# Editing a nanobody against a Clostridium HNH endonuclease

The target is an HNH endonuclease from Clostridium, or possibly one domain of it. The site in question combines a helical surface with neighboring loops, including one near the N-terminus.

Target sequence: MDKKCIVCGHPYPEEHHVVYRSQQSAMINCPHNKIPLCYEHHRGNKSPHMDRNLDVKYKREFQERLEYLFSIKECYLEGEVQAILMIQKKDVRKIVKTLCVVIMGDDVGYKREDIIKQAMGGRLYG

Starting nanobody: QVQLVESGGGSVQAGGSLRLSCAASGTILSIEVAGWFRQAPGKEREGVAALFTENGFRYYADSVKGRFTVSLDNAKNTVYLQMNSLKPEDTALYYCAAEITVRRSGGTNRIGIYWGQGTQVTVSA

Computed backbone of the complex, before any changes:
């Protein structure tokens, strides 16, 4: 309706998941992890599936977005992570359950660097 | 093309209030995430507040929670930081930063992060 392919402007794009389900399933429903690509740029020869440099470029851009989204505080509560990523409680638990905890007053939280790495599928790009 | 310009800084006595503004100007744009940051002399820059426009989520650094309020006027593309009950520890250069979607010619959109130049806030005892 209102979205167009970010490469060519073609209407009615598909949603490309920058971090794949196989890389981090918790991020599949995260709106920040979706970019609009037309059929040609999503599935064709000029797509991230056929061009590793383009795949890495989209992942670096997404990582930079996450770095900004988590730039206000050094550590975040689980509920804050959920609100920032716009994902469901079961999915945020997948992200934080394996991370080292940090004491935040009467609560426990997680370091932003650890959250970002886990959201990116356990690795950082760039 | 896109510029963020802060205003509203100044000097105030402890307990006072200031309202900072950050105007986004340029072509057709939409602010996705608005943030305020500050840097005191000799210290690292720290986050103050953020507003996510899609879900309305706001969050604040613990040191300002309850005293500061971030808001956005979409019609003016202007982000505000209302600072109440100011303390000398709030003295800093305040920056806005925003994730902004810009509509480009040819119908494509670009998302980027833009920073202002900062406005000084000084709170005297």
């Amino acid at each position: 309706m209102d979205k167009k392919c970010i490469v060519c402007g073609h209407p009615y794009p598909e949603e490309h998941h920058v971090v794949y389900r196989s890389q981090q399933s918790a991020m599949i429903n995260c709106p920040h992890n979706k970019i609009p690509l037309c059929y040609e740029h999503h599935r064709g020869n000029k797509s991230p599936h056929m061009d590793r440099n383009l795949d890495v470029k989209y992942k670096r851009e997404f990582q930079e977005r996450l770095e900004y989204l988590f730039s206000i505080k050094e550590c975040y509560l689980e509920g804050e992570v959920q609100a920032i990523l716009m994902i469901q409680k079961k999915d945020v638990r997948k992200i934080v359950k394996t991370l080292c905890v940090v004491i935040m007053g009467d609560d426990v939280g997680y370091k932003r660097e650890d959250i970002i790495k886990q959201a990116m599928g356990g690795r950082l790009y760039g | 093309q896109v510029q963020l310009v802060e205003s509203g800084g100044g000097s105030v006595q402890a307990g006072g209030s200031l309202r900072l503004s950050c105007a986004a100007s340029g072509t057709i744009l939409s602010i996705e995430v608005a943030g305020w940051f500050r840097q005191a002399p000799g210290k690292e820059r720290e986050g103050v507040a953020a507003l996510f426009t899609e879900n309305g989520f706001r969050y604040y650094a613990d040191s300002v929670k309850g005293r500061f309020t971030v808001s956005l006027d979409n019609a003016k593309n202007t982000v505000y930081l209302q600072m109440n009950s100011l303390k000398p520890e709030d003295t800093a250069l305040y920056y806005c930063a925003a994730e902004i979607t810009v509509r480009r010619s040819g119908g494509t959109n670009r998302i980027g992060i833009y920073w202002g130049q900062g406005t000084q806030v000084t709170v005297s005892a």

Residues are numbered sequentially along each chain, without an antibody numbering scheme. All structures and outcomes here are computed, and none has been measured.

At the start, the nanobody's V33, F37, A97, E99 and I113 gather around the target's Y68. Its CDR2 loop covers the target's L69, I72 and I84, while CDR3 reaches across to the target's I6 and C8. Each variant is made from the working design, the best so far, and compared with it.

## 1. What does methionine do at position 97?

A97M, in CDR3, gives a poorer predicted binder. The original alanine packs against the target's Y68 and hydrogen bonds to it through the backbone. With methionine, no reliable binding pose emerges, perhaps because the longer side chain has too little room.

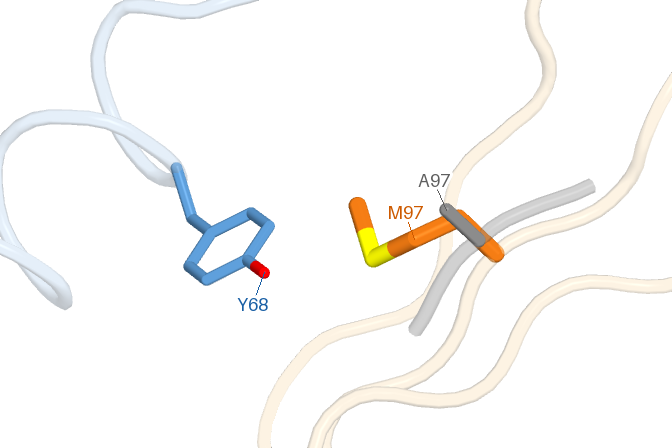
A97M beside the target's Y68, with the old side chain in gray, the new one in orange and target residues in blue. Only one of the repeated predictions is pictured each time, with dashes for its possible hydrogen bonds; the text follows the consensus of the predictions, so the two can differ.

## 2. How do proline at 97 and lysine at 111 fare?

A97P/I111K leaves predicted binding about the same, so the working design stays. Compact proline preserves alanine's packing and backbone hydrogen bond with the target's Y68. Farther along CDR3, lysine puts a positive charge near the target's R65, which isoleucine only grazed, and the binder's T108 loses touch with the target's C8. Neither change shows up as a net cost.

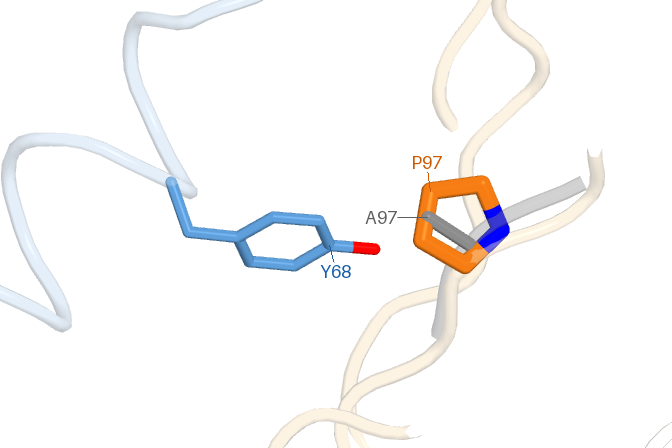
A97P next to the target's Y68.

## 3. What about serine at 108 and aspartate at 109?

T108S/N109D is expected to be a much stronger binder and becomes the working design. Threonine packed on the target's I6 and C8; serine keeps the I6 packing and adds a hydrogen bond to that residue's backbone. Aspartate brushes the target's D2 and I6, where asparagine had no steady contact. The new bond may help anchor CDR3, though the two edits cannot be credited separately.

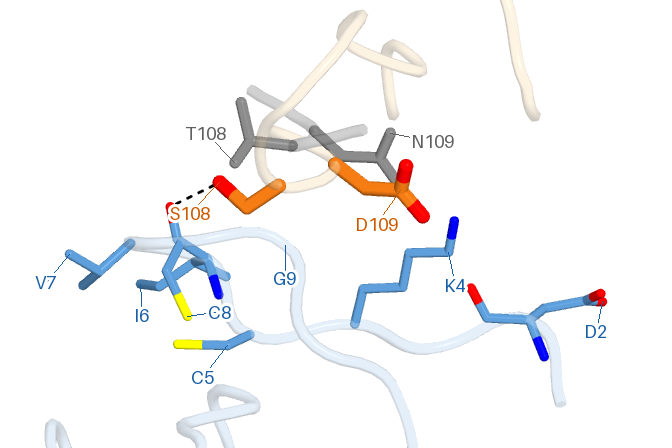
T108S/N109D alongside the target's D2 and K4 through G9.

## 4. What happens with positive charges at 107 and 108?

G107R/S108K makes a far poorer predicted binder. Glycine sat lightly against the target's G9 and serine bonded to the target's I6 backbone, but this variant has no dependable pose. Two long, charged side chains may be hard to fit so close to the target's loop.

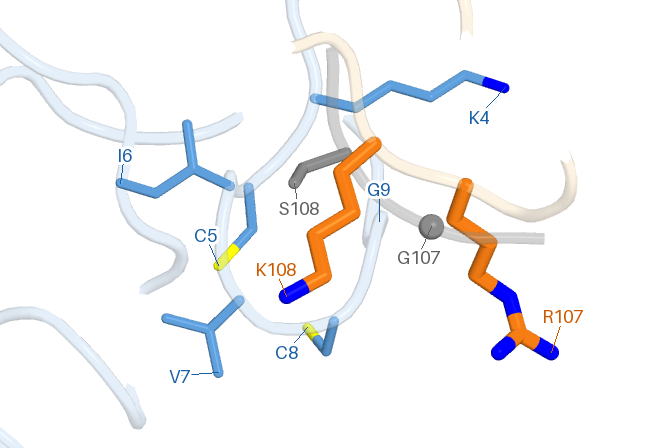
G107R/S108K with the target's loop from K4 to G9.

## 5. How does asparagine at 108 pair with phenylalanine at 113?

With S108N/I113F, the nanobody is expected to be a much weaker binder. Both CDR3 edits enlarge a contact residue: serine lay against the target's I6, and isoleucine against its Y68. Crowding at either spot is plausible, but there is no trustworthy pose to show which.

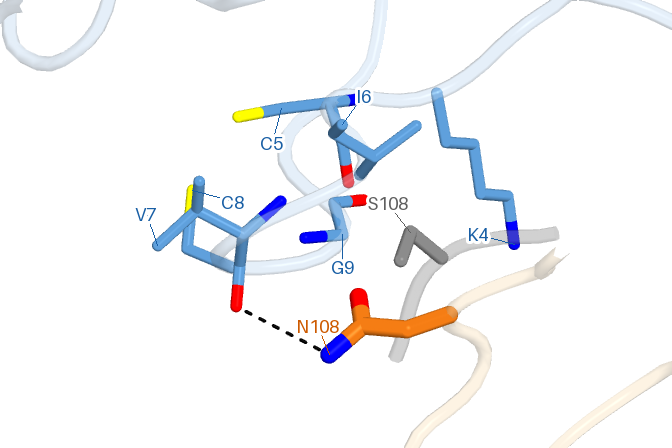
S108N near the target's K4 through G9.

## 6. What do proline at 107 and leucine at 111 change?

G107P/I111L is a poorer predicted binder. Proline packs on the target's V7 and C8, and leucine on its R65, where the old residues made only glancing contacts. That extra packing does not explain the result. One possibility is that proline restricts a backbone that needs glycine's freedom.

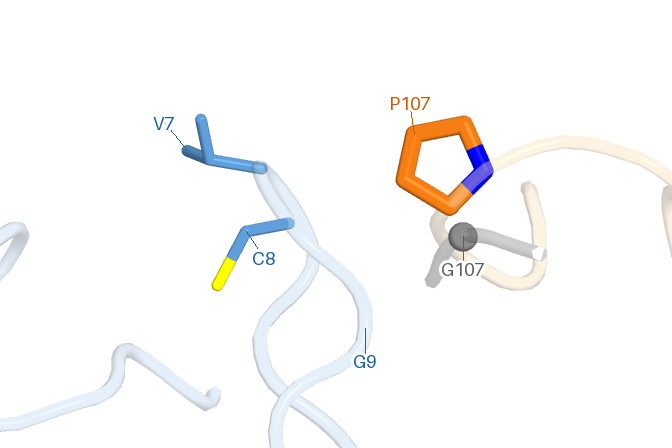
G107P by the target's V7, C8 and G9.

## 7. And if leucine at 111 comes with serine at 97?

A97S/I111L is a far better predicted binder, and both edits are carried forward. Serine still packs on the target's Y68, now hydrogen bonding through its side chain where alanine used its backbone. Leucine again packs on the target's R65.

A backbone bond to Y68 appears at the binder's A98 as one disappears at G35. In CDR2, Y59 gains a hydrogen bond to the target's Y76, and F52 reaches the target's M86. A small hydroxyl seems well suited to Y68, although neither edit is tested alone.

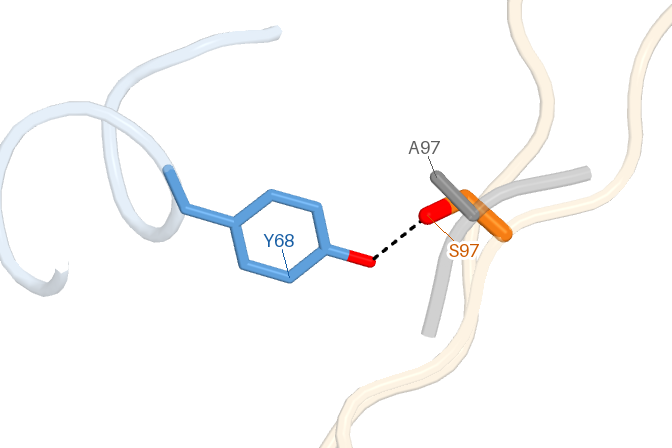
A97S against the target's Y68.

## 8. What comes of branched side chains at 50 and 97?

A50T/S97I is expected to be a much weaker binder. The CDR2 alanine packed on the target's I72, and serine bonded to its Y68. Both replacements branch close to the backbone, and the pose becomes uncertain. As with methionine at 97, lack of space is a reasonable guess, though threonine could also be responsible.

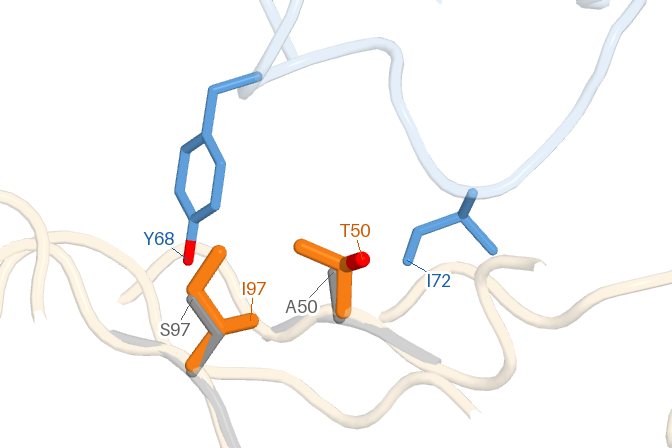
A50T/S97I laid onto the earlier design's pose, with the target's Y68 and I72.

## 9. How do tryptophan at 57 and arginine at 109 behave?

F57W/D109R yields a far poorer predicted binder. Tryptophan covers the same target residues as phenylalanine: E80, A83 and I84. Arginine hydrogen bonds to the target's I6 backbone, whereas aspartate only skimmed its D2. However, the binder's Y59 loses its bonds to the target's L69 backbone and Y76, and F52 leaves the target's M86, suggesting that CDR2 sits less well.

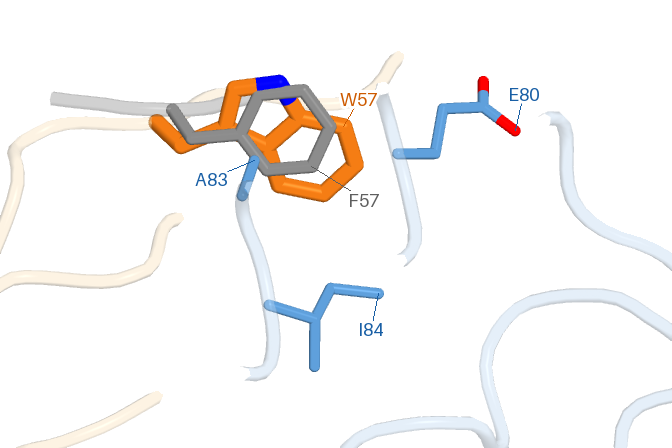
F57W over the target's E80, A83 and I84.

## 10. What is the effect of tryptophan at 59 and isoleucine at 98?

Y59W/A98I is expected to be a much weaker binder. Tyrosine packed among the target's I72, K73, Y76 and I84 while hydrogen bonding to Y76 and the L69 backbone. Tryptophan retains only the packing on I72 and K73. In CDR3, isoleucine loses alanine's backbone bond to the target's Y68, so both edits give up polar contacts.

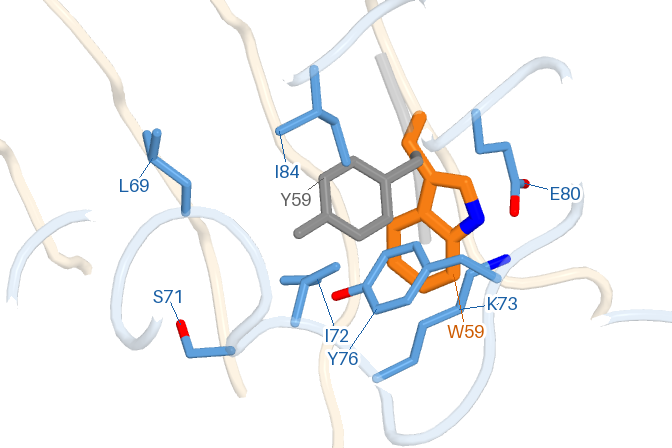
Y59W among the target's L69, I72, K73, Y76 and I84.

## 11. What if 59 becomes lysine and 99 becomes tyrosine?

The Y59K/E99Y variant is a far poorer predicted binder. Lysine forms a salt bridge with the target's E80, but lacks tyrosine's hydrogen bonds and sits near the like charge of the target's K73. At 99, glutamate's salt bridge to the target's R65 gives way to a hydrogen bond, with added packing on Y68. The binder's L111 also leaves R65. The new contacts apparently cannot replace the old.

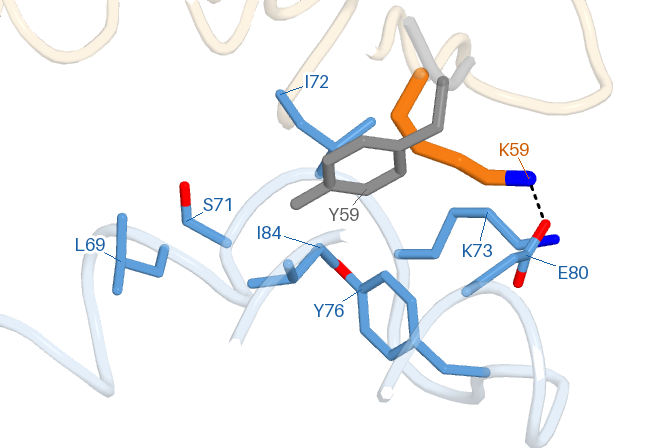
Y59K with the target's L69, I72, K73, Y76 and E80.

## 12. Does side-chain length matter at 99?

E99D alone is expected to make a much weaker binder. Aspartate keeps the salt bridge to the target's R65, but packs on the target's Y68 instead of R65. The binder's L111 also comes off R65, while its positively charged R110 moves close. The shorter acid may force CDR3 to rearrange, so matching the charge appears insufficient.

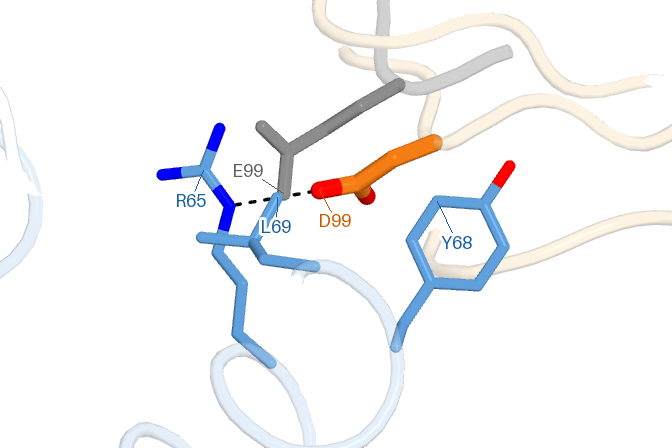
E99D near the target's R65, Y68 and L69.

## 13. What do arginine at 109 and lysine at 110 do?

D109R/R110K is a far poorer predicted binder. Arginine only grazes the target's M1, D2 and I6, much as aspartate grazed D2, and neither residue at 110 makes steady contact. The binder's F52 and Y59 lose their links to the target's M86 and hydrogen bond to its Y76, respectively, but the local contacts explain little. Both variants with D109R fare badly, which casts suspicion on that charge reversal without isolating it.

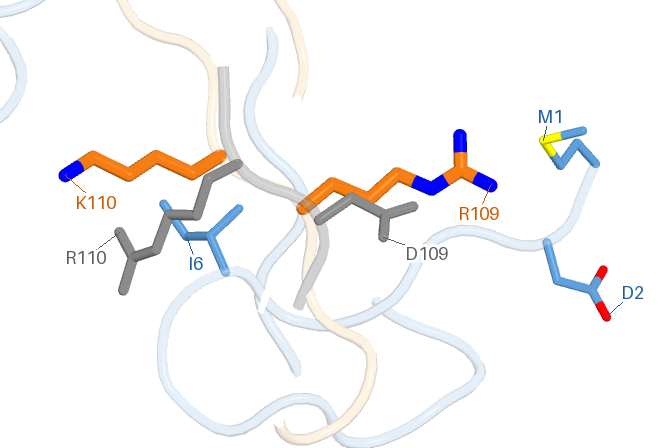
D109R/R110K beside the target's M1, D2 and I6.

## 14. How does aspartate fare at 98?

With A98D, the design is expected to be a weaker binder. Alanine's backbone bond to the target's Y68 disappears, as does the bond from the neighboring S97, and aspartate makes only faint contact. Isoleucine here also lost the backbone bond, suggesting that a small side chain helps this stretch line up with Y68.

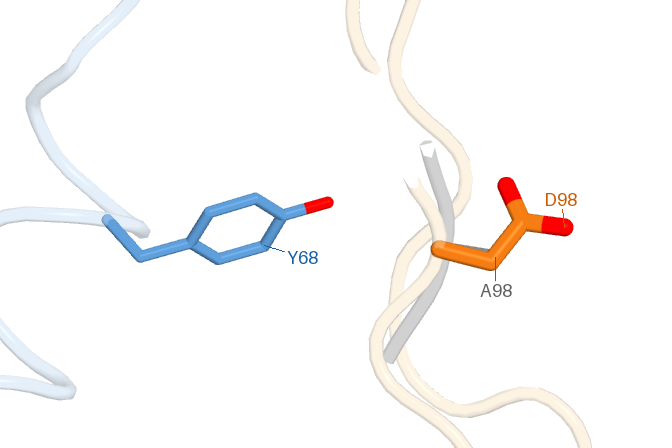
A98D by the target's Y68.

## 15. What follows from phenylalanine at 59 and alanine at 113?

Y59F/I113A produces a poorer predicted binder. Phenylalanine keeps tyrosine's packing but, without the hydroxyl, bonds to neither the target's L69 backbone nor its Y76. Alanine still meets the target's Y68, with less surface to offer than isoleucine. Either loss could matter.

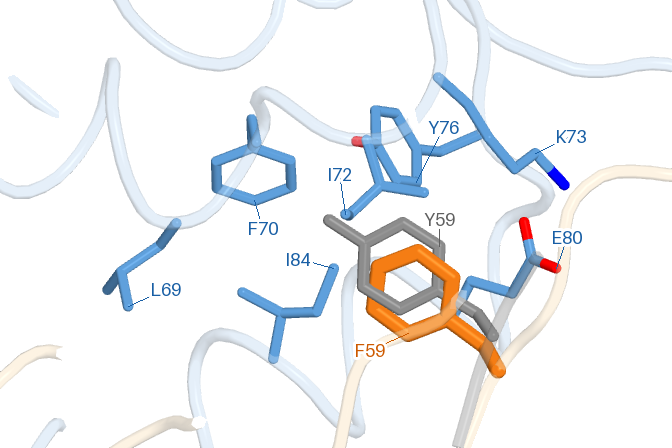
Y59F among the target's L69, I72, K73, Y76 and I84.

## 16. What does lysine do at 107?

G107K is expected to be a weaker binder. Like glycine, lysine scarcely touches the target's K4 and G9, so its own contacts offer no explanation. Since variants with arginine and proline here also lost ground, glycine's size or flexibility may be what this loop needs.

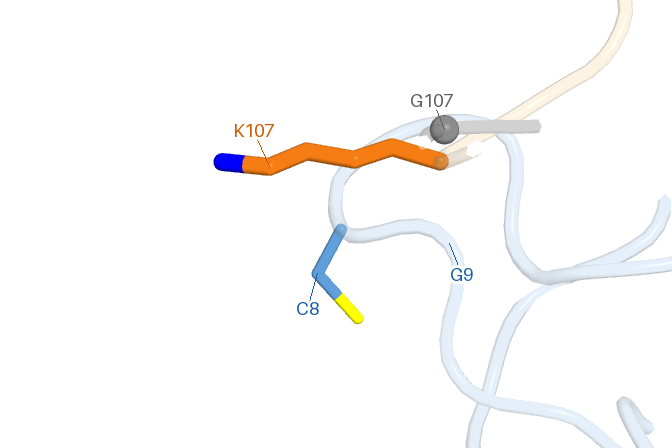
G107K near the target's C8 and G9.

## 17. What about glycine at 54 and serine at 106?

E54G/G106S comes out as a poorer predicted binder. Removing the CDR2 glutamate's side chain gives up most of its packing on the target's M86, and the binder's F52 loses that contact too. Serine just reaches the target's C8, where glycine had no steady partner. Leaving M86 less covered may contribute.

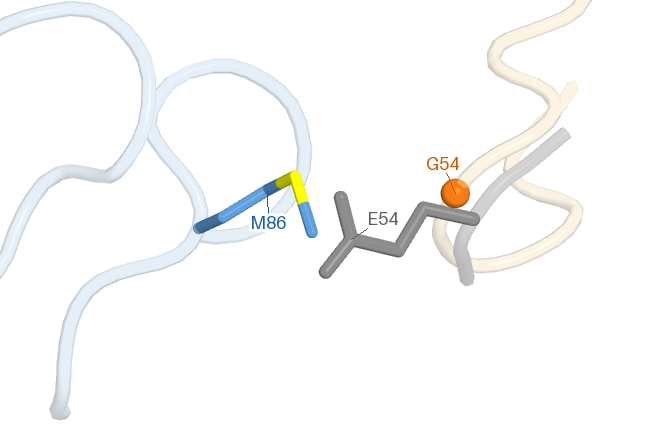
E54G next to the target's M86.

## 18. How does leucine compare with phenylalanine at 52?

F52L is a better predicted binder and becomes the working design. Leucine packs on the same target residues, L69, I84 and M86, and may fit this hydrophobic patch more comfortably than a rigid ring. The framework's D62 gains a salt bridge to the target's K73. The binder's Y59 loses its K73 packing and Y76 hydrogen bond, so that bond appears dispensable.

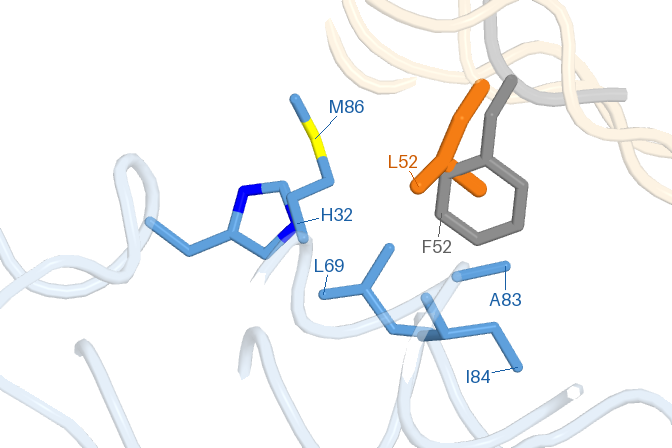
F52L with the target's L69, I84 and M86.

## What this target wants from a binder

The best design carries F52L/A97S/T108S/N109D/I111L. It has a confidently modelled interface and is expected to be a much stronger binder than the starting nanobody.

Final sequence: QVQLVESGGGSVQAGGSLRLSCAASGTILSIEVAGWFRQAPGKEREGVAALLTENGFRYYADSVKGRFTVSLDNAKNTVYLQMNSLKPEDTALYYCSAEITVRRSGGSDRLGIYWGQGTQVTVSA

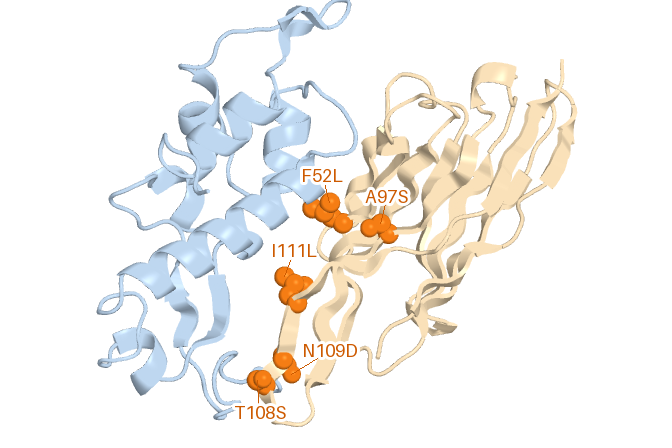
The final complex, with the target in pale blue, the binder in pale orange and side chains that differ from the start as orange spheres.

Around the target's Y68, the predictions favor small, hydrogen-bonding contacts from the binder's S97 and A98, flanked by hydrophobic V33, F37 and I113. For the target's R65, they favor glutamate at 99, which offers both charge and reach, with leucine at 111 packing alongside.

On the target's L69, I72, I84 and M86, the preferred CDR2 combines leucine at 52 with A50, E54, F57 and a tyrosine at 59 that bonds to the L69 backbone. Beside the target's N-terminal loop, the favored run is glycine, serine and aspartate at 107 to 109.

The predictions argue against bulk at 97 and 98, a shorter acid at 99, and replacing Y59 or G107. Added positive charge at 107 to 109 also fares poorly. Several of these preferences rest on paired edits, so the firmest come from single ones: keep 97 and 98 small, retain E99 and G107, and choose leucine over phenylalanine at 52.